# Mutating an antibody Fv against a Halorubrum protein adenylyltransferase

The target, a Halorubrum protein adenylyltransferase or one domain of it: MGSLTPKLEQEYPISELSIFGSYARGEQESDSDLDILVAFDKPVTLFDLVRLENELAEELGIEVNLVTKDSLKPRIETRVRDELVTV

The starting binder, heavy and light variable domains: VH: EVQLVESGGGVVQPGGSLRLSCAASGFPFFLRNMSWIRQAPGKGLEWVSGIFGSRGILYYRDSVKGRFTISRDNSRKTLYLQMNSLRAEDTAVYYCARFKFPLISDRGNEYWGQGTTVTVSS VL: DIVMTQTPLSLPVTPGEPASISCRSNQDLLNPFGDLVLEWYLQKPGQSPRLLIYKASSRYSGVPDRFSGSGAGTDFTLRISRVEAEDVGVYYCMQSLEFLITFGQGTKVDIK

A model of the two together, with the target as the first chain:
């Protein structure tokens, strides 16, 4: 993950990139998705997110779930923010 | 050595139903970003439906929406297309494919099956 | 819907000569990431389509360097610098800017 952050910021208008969920807590299993919270400097479409999610999954060799700040519900957002690991 | 193999094509009357399958082998992960593409005899390629992302977002071309249902079973590594209320214009070779979505590393490959033929005739 | 228009629809060629195929879209294909989401495919007789070019100009793995893609905005070109007999088939452009993926009509390339 660390080696990807400069590359992602170079190719994408990313303003934030953080890990949450089981990987952030160190509780991941072999079939766990990597949960990533992302924010962008400009508007992107849902399909743009799907493209980035696919690229990350291919690069990392694991399933990735890419989530934006705007897509978090308020109650879940608080829990996610408490566990974020910035990359 | 990733391989996609379609099956389930056949001859059916208008108004009938068929279920197409696309068996994937050599994939180490979920059937993300999978599509069905069809080609009527002597015609060009036409995208029909796709299932996208880890959450399985579904999209359909308007002419099949409400009649066709795309789904996947990741444990069996199989993509499905349930086709109901079939019409003569649905006659085509149906391909399954995983398109390349290269945004970061130019990694990832593109795969197509061999196609399965659907004929809708009275 | 994003409409993809190819010209010509039929292209007779002589082996060893260059060939060009044009593809136009009714919308700019530049995504917010700065990528032109335009792909080129070849469907050889009796075969499934094969990816040639992605992101308008990037050659897919295993594709000979005689194939090149160019263009921006709404106008794109596939060029074959020296046509070979094995290049016969139907060429398609495709956009993947949005969920509703669309193809051009196809350009049939045949030997004269």
């Amino acid at each position: 993950m660390g080696s990807l952050t400069p590359k992602l910021e170079q190719e994408y208008p990313i303003s934030e990139l953080s890990i949450f969920g089981s990987y952030a807590r160190g509780e991941q299993e072999s079939d766990s998705d990597l949960d990533i919270l992302v924010a962008f400097d400009k508007p992107v479409t849902l399909f743009d997110l799907v493209r980035l999610e696919n690229e990350l999954a291919e690069e990392l060799g694991i399933e990735v779930n890419l989530v934006t700040k705007d897509s978090l519900k308020p109650r879940i957002e608080t829990r996610v923010r408490d566990e974020l690991v910035t990359v | 050595e990733v391989q996609l193999v379609e099956s389930g094509g056949g001859v059916v009357q208008p108004g009938g139903s068929l279920r197409l399958s696309c068996a994937a082998s050599g994939f180490p992960f979920f059937l993300r970003n999978m599509s069905w593409i069809r080609q009527a005899p002597g015609k060009g390629l036409e995208w029909v439906s796709g299932i996208f992302g880890s959450r399985g977002i579904l999209y359909y071309r308007d002419s099949v929406k409400g009649r066709f249902t795309i789904s996947r079973d990741n444990s069996r590594k199989t993509l499905y297309l349930q086709m109901n209320s079939l019409r003569a214009e649905d006659t085509a070779v149906y391909y399954c494919a995983r398109f390349k979505f290269p945004l970061i590393s130019d990694r990832g490959n593109e795969y197509w099956g061999q196609g399965t033929t659907v004929t809708v005739s009275s | 819907d994003i409409v993809m228009t190819q010209t010509p629809l039929s292209l007779p060629v002589t082996p060893g000569e260059p060939a060009s195929i044009s593809c136009r879209s009714n919308q700019d294909l530049l995504n917010p990431f700065g990528d032109l989401v335009l792909e080129w495919y070849l469907q050889k007789p009796g075969q499934s389509p094969r990816l040639l070019i992605y992101k308008a100009s990037s050659r897919y793995s295993g594709v000979p360097d005689r194939f090149s893609g160019s263009g921006a905005g709404t106008d794109f070109t596939l060029r074959i610098s020296r046509v070979e007999a094995e290049d016969v088939g139907v060429y398609y452009c495709m956009q993947s800017l949005e969920f509703l993926i669309t193809f051009g009509q196809g350009t049939k390339v045949d030997i004269k």

The site centres on the target helix from Leu46 to Glu59. Hydrophobic Leu46, Phe47 and Val50 lie at one end, Arg51 and Asn54 in the middle, and acidic Glu55, Glu58 and Glu59 at the other end. Tyr12, Val44 and Glu63 flank it.

Nothing here has been made or tested, so all structures and binding effects are predictions. Numbering is sequential along each chain. Binder residues are marked heavy or light; unmarked residues belong to the target. Each candidate is compared with the template, the best design so far.

## Heavy p.Arg32Lys

With heavy p.Arg32Lys, affinity will probably decrease. In CDR-H1, heavy Arg32 hydrogen-bonds to Asn54 and forms a salt bridge with Glu63. The candidate has no reliable pose, but lysine's single amino group may serve two partners less well than arginine's broad guanidinium.

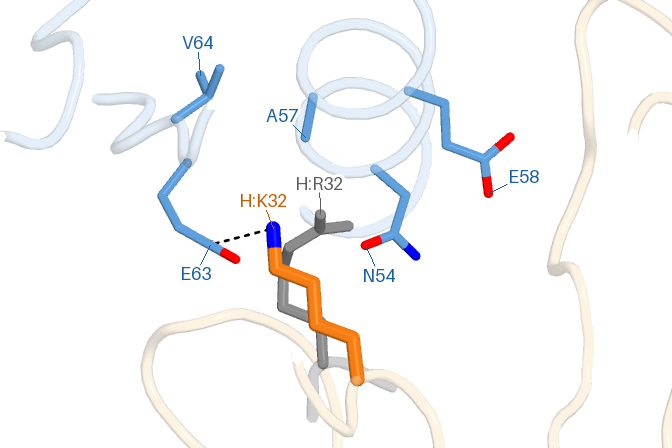
Heavy p.Arg32Lys near Asn54 and Glu63, with the old side chain gray, the new one orange and target residues blue. Here and below, any dashes link polar atoms that lie close in one sampled model; the text counts only contacts that most of the models share.

## Heavy p.Ser54Asp, heavy p.Arg98Lys and light p.Phe33Pro

This candidate behaves in the model as a severely compromised binder. In the template, heavy Ser54 hydrogen-bonds to Glu53 and the Val64 backbone, heavy Arg98 pairs with Glu58, and light Phe33 rests against Tyr12, Pro13, Phe40, Asp48 and Leu52. Placing an acid beside Glu53 and removing an aromatic ring could both hurt, but the new pose is uncertain and no mutation is isolated.

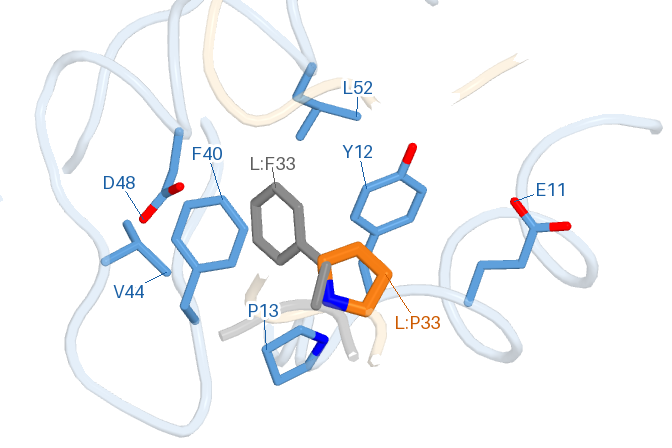
Light p.Phe33Pro, overlaid on the template's pose, near Tyr12, Pro13, Phe40 and Leu52.

## Heavy p.Ser54Asp, heavy p.Leu103Thr and light p.Phe33Ser

Against the target, this candidate is predicted to perform far worse than the template. It again puts aspartate at heavy 54 and removes the light Phe33 ring. It also shortens heavy Leu103, which touches Tyr12, Arg51, Leu52 and Glu55. No dependable pose emerges; charge repulsion and lost hydrophobic surface are both plausible causes.

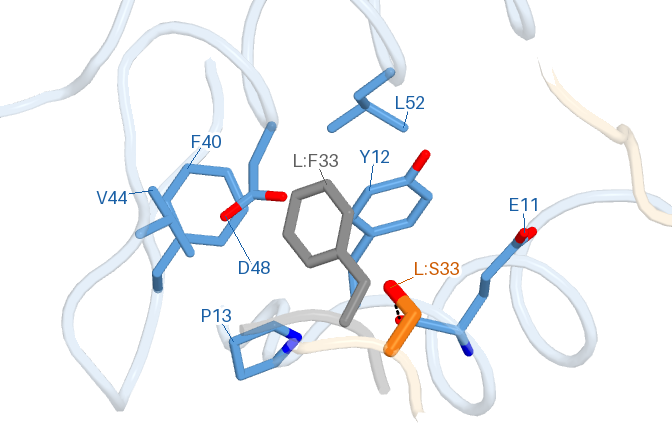
Light p.Phe33Ser near Tyr12, Pro13, Phe40 and Leu52.

## Heavy p.Phe52Thr

Here the binder carries heavy p.Phe52Thr and is expected to underperform the template by a wide margin. The CDR-H2 phenylalanine covers Phe47 and Val50. The candidate cannot be placed confidently, but a small, polar threonine probably leaves this hydrophobic patch poorly covered.

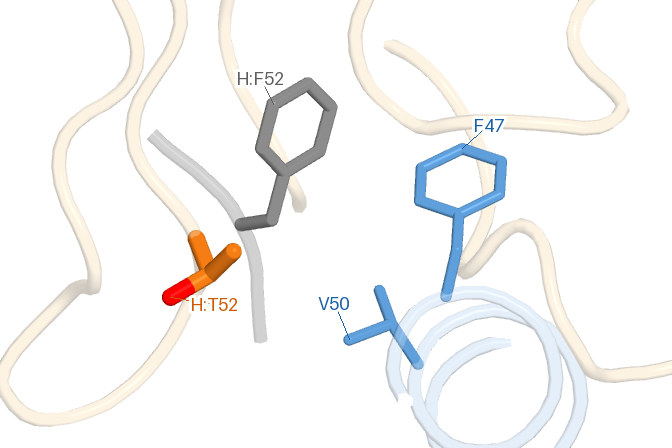
Heavy p.Phe52Thr, overlaid on the template's pose, beside Phe47 and Val50.

## Heavy p.Phe29Leu and heavy p.Phe30Asn

With this pair, affinity will probably increase. Heavy Phe29 only grazes Glu58 and Glu63, whereas leucine settles against Ala57, Ile62 and Glu63. Heavy Asn30 keeps its predecessor's packing and backbone hydrogen bond with Glu63.

Elsewhere, heavy Arg55, Lys100 and Pro102 gain hydrogen bonds, while heavy Ser54 loses its bond to Val64. Leucine may fit the helix end better, although the two mutations share the credit. This candidate becomes the template.

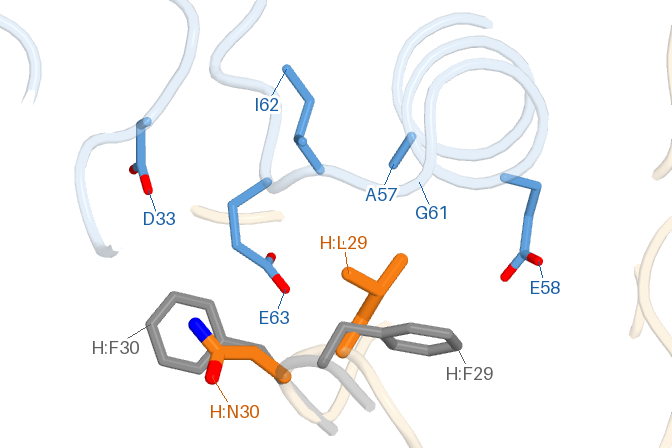
Heavy p.Phe29Leu and p.Phe30Asn near Ala57, Ile62 and Glu63.

## Heavy p.Gly53Thr and light p.Ser96Leu

This candidate behaves in the model as a compromised binder. Heavy Gly53 lies just within reach of Val50 and Glu53, and light Ser96 hydrogen-bonds to Arg51. Threonine may crowd the loop, and leucine has no hydroxyl to offer, but an unresolved pose leaves either explanation open.

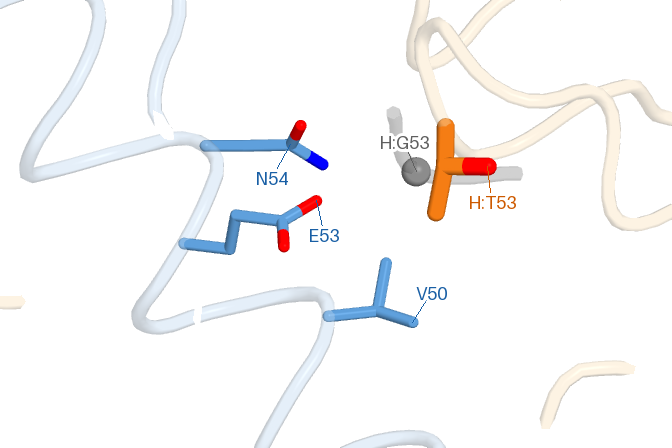
Heavy p.Gly53Thr near Val50, Glu53 and Asn54.

## Heavy p.Gly53Pro, light p.Pro32Phe and light p.Phe33Val

Against the target, this candidate is predicted to perform far worse than the template. Proline restricts the backbone at heavy 53. In CDR-L1, a bulky ring replaces light Pro32, which sits against Val44 and Asp48, while valine shrinks the surface offered to Tyr12 and Pro13. With no trustworthy pose, these effects cannot be separated.

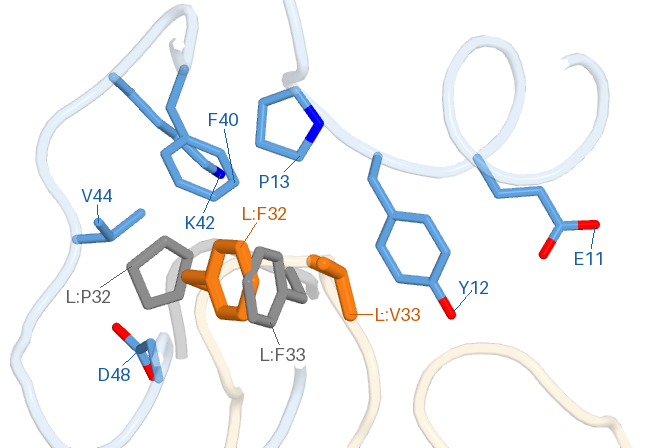
Light p.Pro32Phe and p.Phe33Val near Tyr12, Pro13, Val44 and Asp48.

## Heavy p.Ile104Asn

Here the binder carries heavy p.Ile104Asn and is expected to outperform the template. In CDR-H3, isoleucine contacts Leu8, Tyr12 and Glu55, with backbone hydrogen bonds to the last two. Asparagine instead lies against Glu11 and hydrogen-bonds to it, suggesting that an amide suits this acidic edge.

Light Phe33 regains contact with Leu52, but several contacts disappear, including that of heavy Phe52 with Val50, so the explanation is only partial. The mutation is carried forward.

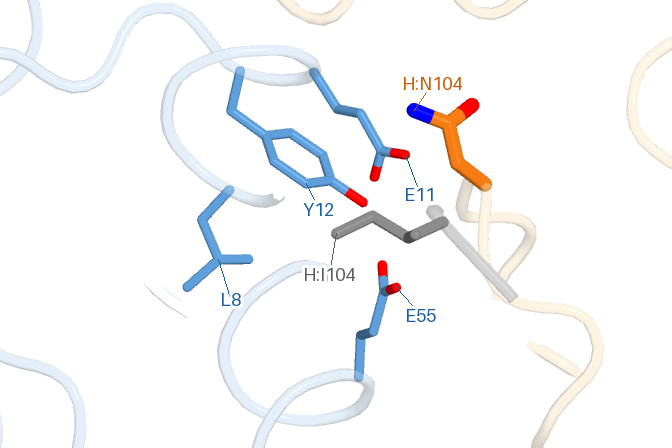
Heavy p.Ile104Asn among Leu8, Glu11, Tyr12 and Glu55.

## Light p.Pro32Ser and light p.Glu98Asp

With these mutations, affinity will probably increase. Light Ser32 keeps proline's packing on Val44 and Asp48. It gives up a backbone hydrogen bond to Lys42 but bonds to the Thr45 backbone and to Asp48, using a hydroxyl and a backbone NH that proline lacks. Light Asn31 also engages Asp48, and light Phe33 trades Phe40 for Val44.

Light 98 only brushes Phe47 as either acid. Serine is therefore the likelier contributor, though it is not tested alone. Both mutations enter the template.

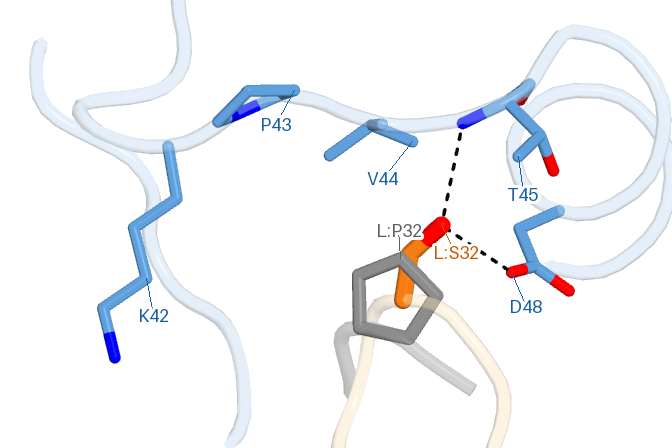
Light p.Pro32Ser near Lys42, Val44, Thr45 and Asp48.

## Heavy p.Phe101Met and light p.Ser96Thr

This candidate behaves in the model as a binder equivalent to the template. Heavy Met101 lies against Phe47 and Arg51, as phenylalanine does. Light Thr96 keeps the backbone hydrogen bond to Arg51 and adds one from its side chain, while heavy Leu103 reaches Leu52. These additions bring no clear benefit, and the template stays.

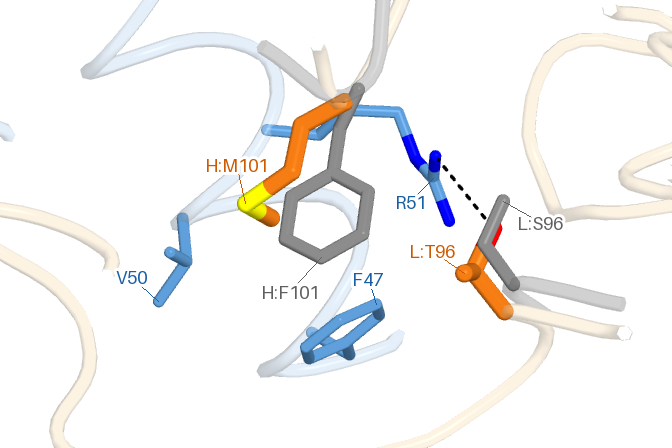
Heavy p.Phe101Met and light p.Ser96Thr near Phe47, Val50 and Arg51.

## Heavy p.Arg32Lys on the updated template

Against the target, the heavy p.Arg32Lys candidate is predicted to perform worse than the template. Arginine here reaches Asn54, Glu58 and Glu63, while lysine retains only the Glu63 salt bridge. Heavy Ser105 also loses packing on Glu59. As with the earlier lysine, positive charge alone seems insufficient.

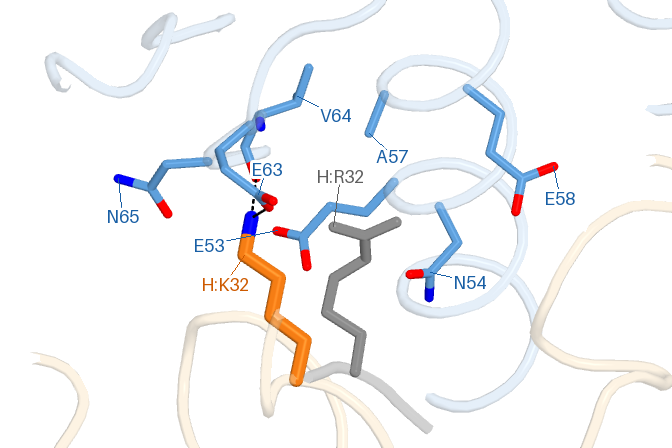
Heavy p.Arg32Lys near Asn54, Glu58 and Glu63.

## Heavy p.Phe101Met, heavy p.Pro102Ala and light p.Ser96Thr

Here the binder carries three mutations and is expected to outperform the template. Heavy Pro102 scarcely meets Arg51, whereas alanine packs against Glu55. Heavy Met101 keeps Phe47 and Arg51, and adds contact with Asn54 and a backbone hydrogen bond to Arg51. Light Thr96 again bonds to Arg51 through backbone and side chain. Heavy Arg32 gains packing on Asn54, although heavy Arg107 loses its Glu59 salt bridge.

The same candidate without alanine only matches the template, so heavy p.Pro102Ala makes the difference in this setting, perhaps by letting CDR-H3 relax against the helix. All three mutations are kept.

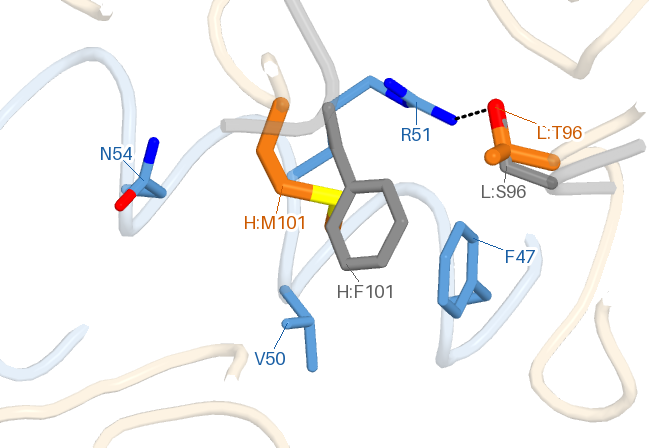
Heavy p.Phe101Met and light p.Ser96Thr beside Phe47, Arg51 and Asn54.

## Heavy p.Arg32His, heavy p.Ile57Pro and heavy p.Gly108Pro

With these mutations, affinity will probably fall sharply. Heavy His32 loses the Glu63 salt bridge and hardly reaches Asn54. The prolines make no lasting target contact, whereas heavy Ile57 rests on Leu46 and heavy Gly108 skims Glu58.

Heavy Leu29 also lets go of Ala57, Ile62 and Glu63, and new Glu63 contacts from heavy Asn30 and Leu31 apparently do not compensate. The loss cannot be assigned to one mutation.

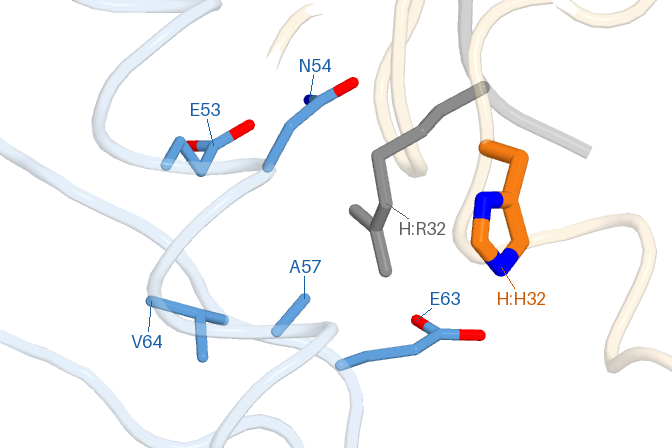
Heavy p.Arg32His near Asn54 and Glu63.

## Heavy p.Gly108Asp

This candidate behaves in the model as a binder on a level with the template. Unlike glycine, aspartate hydrogen-bonds to Asn54 and presses against Glu58, bringing two negative charges together. Heavy Arg32 and Arg107 gain salt bridges, while heavy Asn104 loses a backbone bond to Glu55. Gains and costs may cancel, and glycine stays.

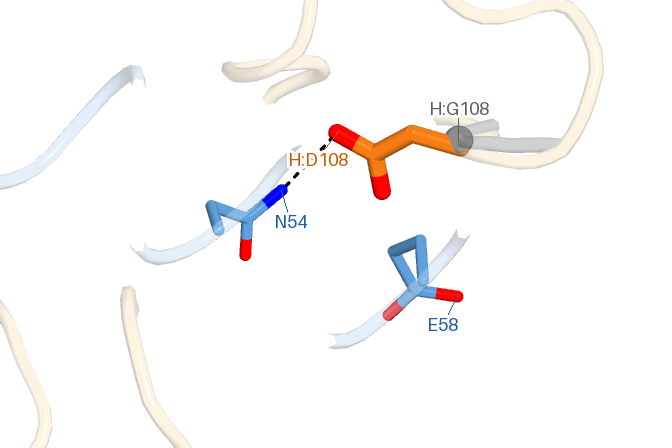
Heavy p.Gly108Asp beside Asn54 and Glu58.

## Light p.Thr96Ile

Against the target, the light p.Thr96Ile candidate is predicted to perform on par with the template. Isoleucine exchanges the side-chain hydrogen bond to Arg51 for packing on Phe47 and keeps the backbone bond. Heavy Arg107 swaps a hydrogen bond to Glu59 for a salt bridge, and heavy Asn104 loses its bond to Glu55. The hydroxyl appears dispensable, but the template is unchanged.

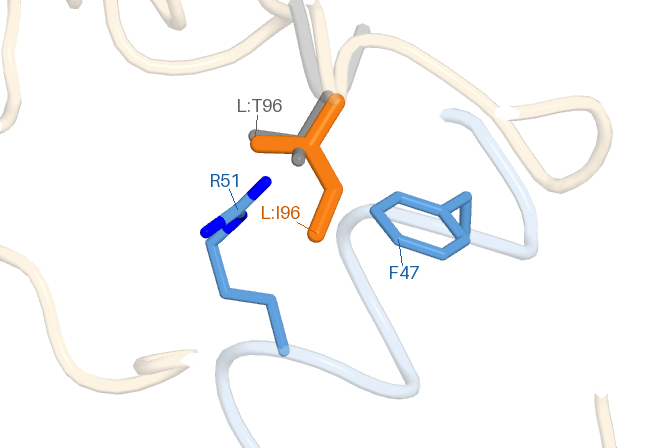
Light p.Thr96Ile beside Phe47 and Arg51.

## The resulting design

The best design overall: VH: EVQLVESGGGVVQPGGSLRLSCAASGFPLNLRNMSWIRQAPGKGLEWVSGIFGSRGILYYRDSVKGRFTISRDNSRKTLYLQMNSLRAEDTAVYYCARFKMALNSDRGNEYWGQGTTVTVSS VL: DIVMTQTPLSLPVTPGEPASISCRSNQDLLNSFGDLVLEWYLQKPGQSPRLLIYKASSRYSGVPDRFSGSGAGTDFTLRISRVEAEDVGVYYCMQTLDFLITFGQGTKVDIK

It carries heavy p.Phe29Leu, p.Phe30Asn, p.Phe101Met, p.Pro102Ala and p.Ile104Asn, with light p.Pro32Ser, p.Ser96Thr and p.Glu98Asp. It is predicted to bind far better than the starting design, with moderate confidence in the modelled interface.

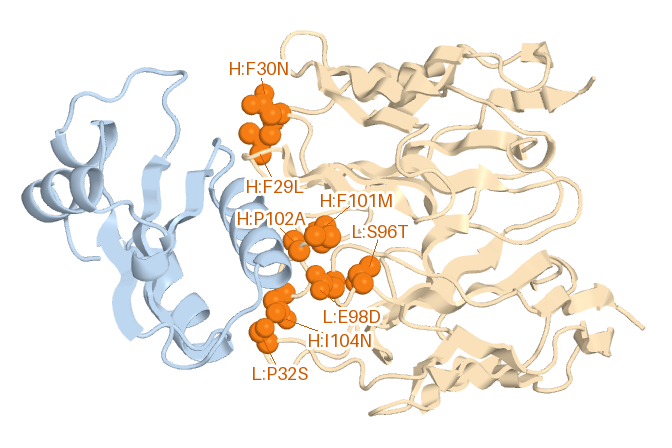
The final complex, with the target pale blue, the binder pale orange and side chains that differ from the start as orange spheres.

## What this target wants from a binder

The predictions favor hydrophobic cover over Leu46 and Phe47, supplied by heavy Phe52, Ile57 and Met101 and light Phe99. They also favor keeping light Phe33 against Tyr12 and Pro13, although it is only ever replaced alongside other mutations.

Toward the acidic end, they favor arginine at heavy 32 for Asn54 and Glu63, and the heavy Leu29 and Asn30 pair beside it. Alanine suits heavy 102 alongside heavy Met101 and light Thr96. Neutral hydrogen-bond donors suit the flanks: heavy Asn104 at Glu11, and probably light Ser32 at Asp48. Light 96 accepts serine, threonine or isoleucine, each bonding to Arg51 through its backbone.

The clearest things to avoid are lysine at heavy 32 and threonine at heavy 52. Aspartate at heavy 54, replacements for heavy Gly53 and new prolines in the contact loops are also suspect, though that evidence comes only from combined mutations.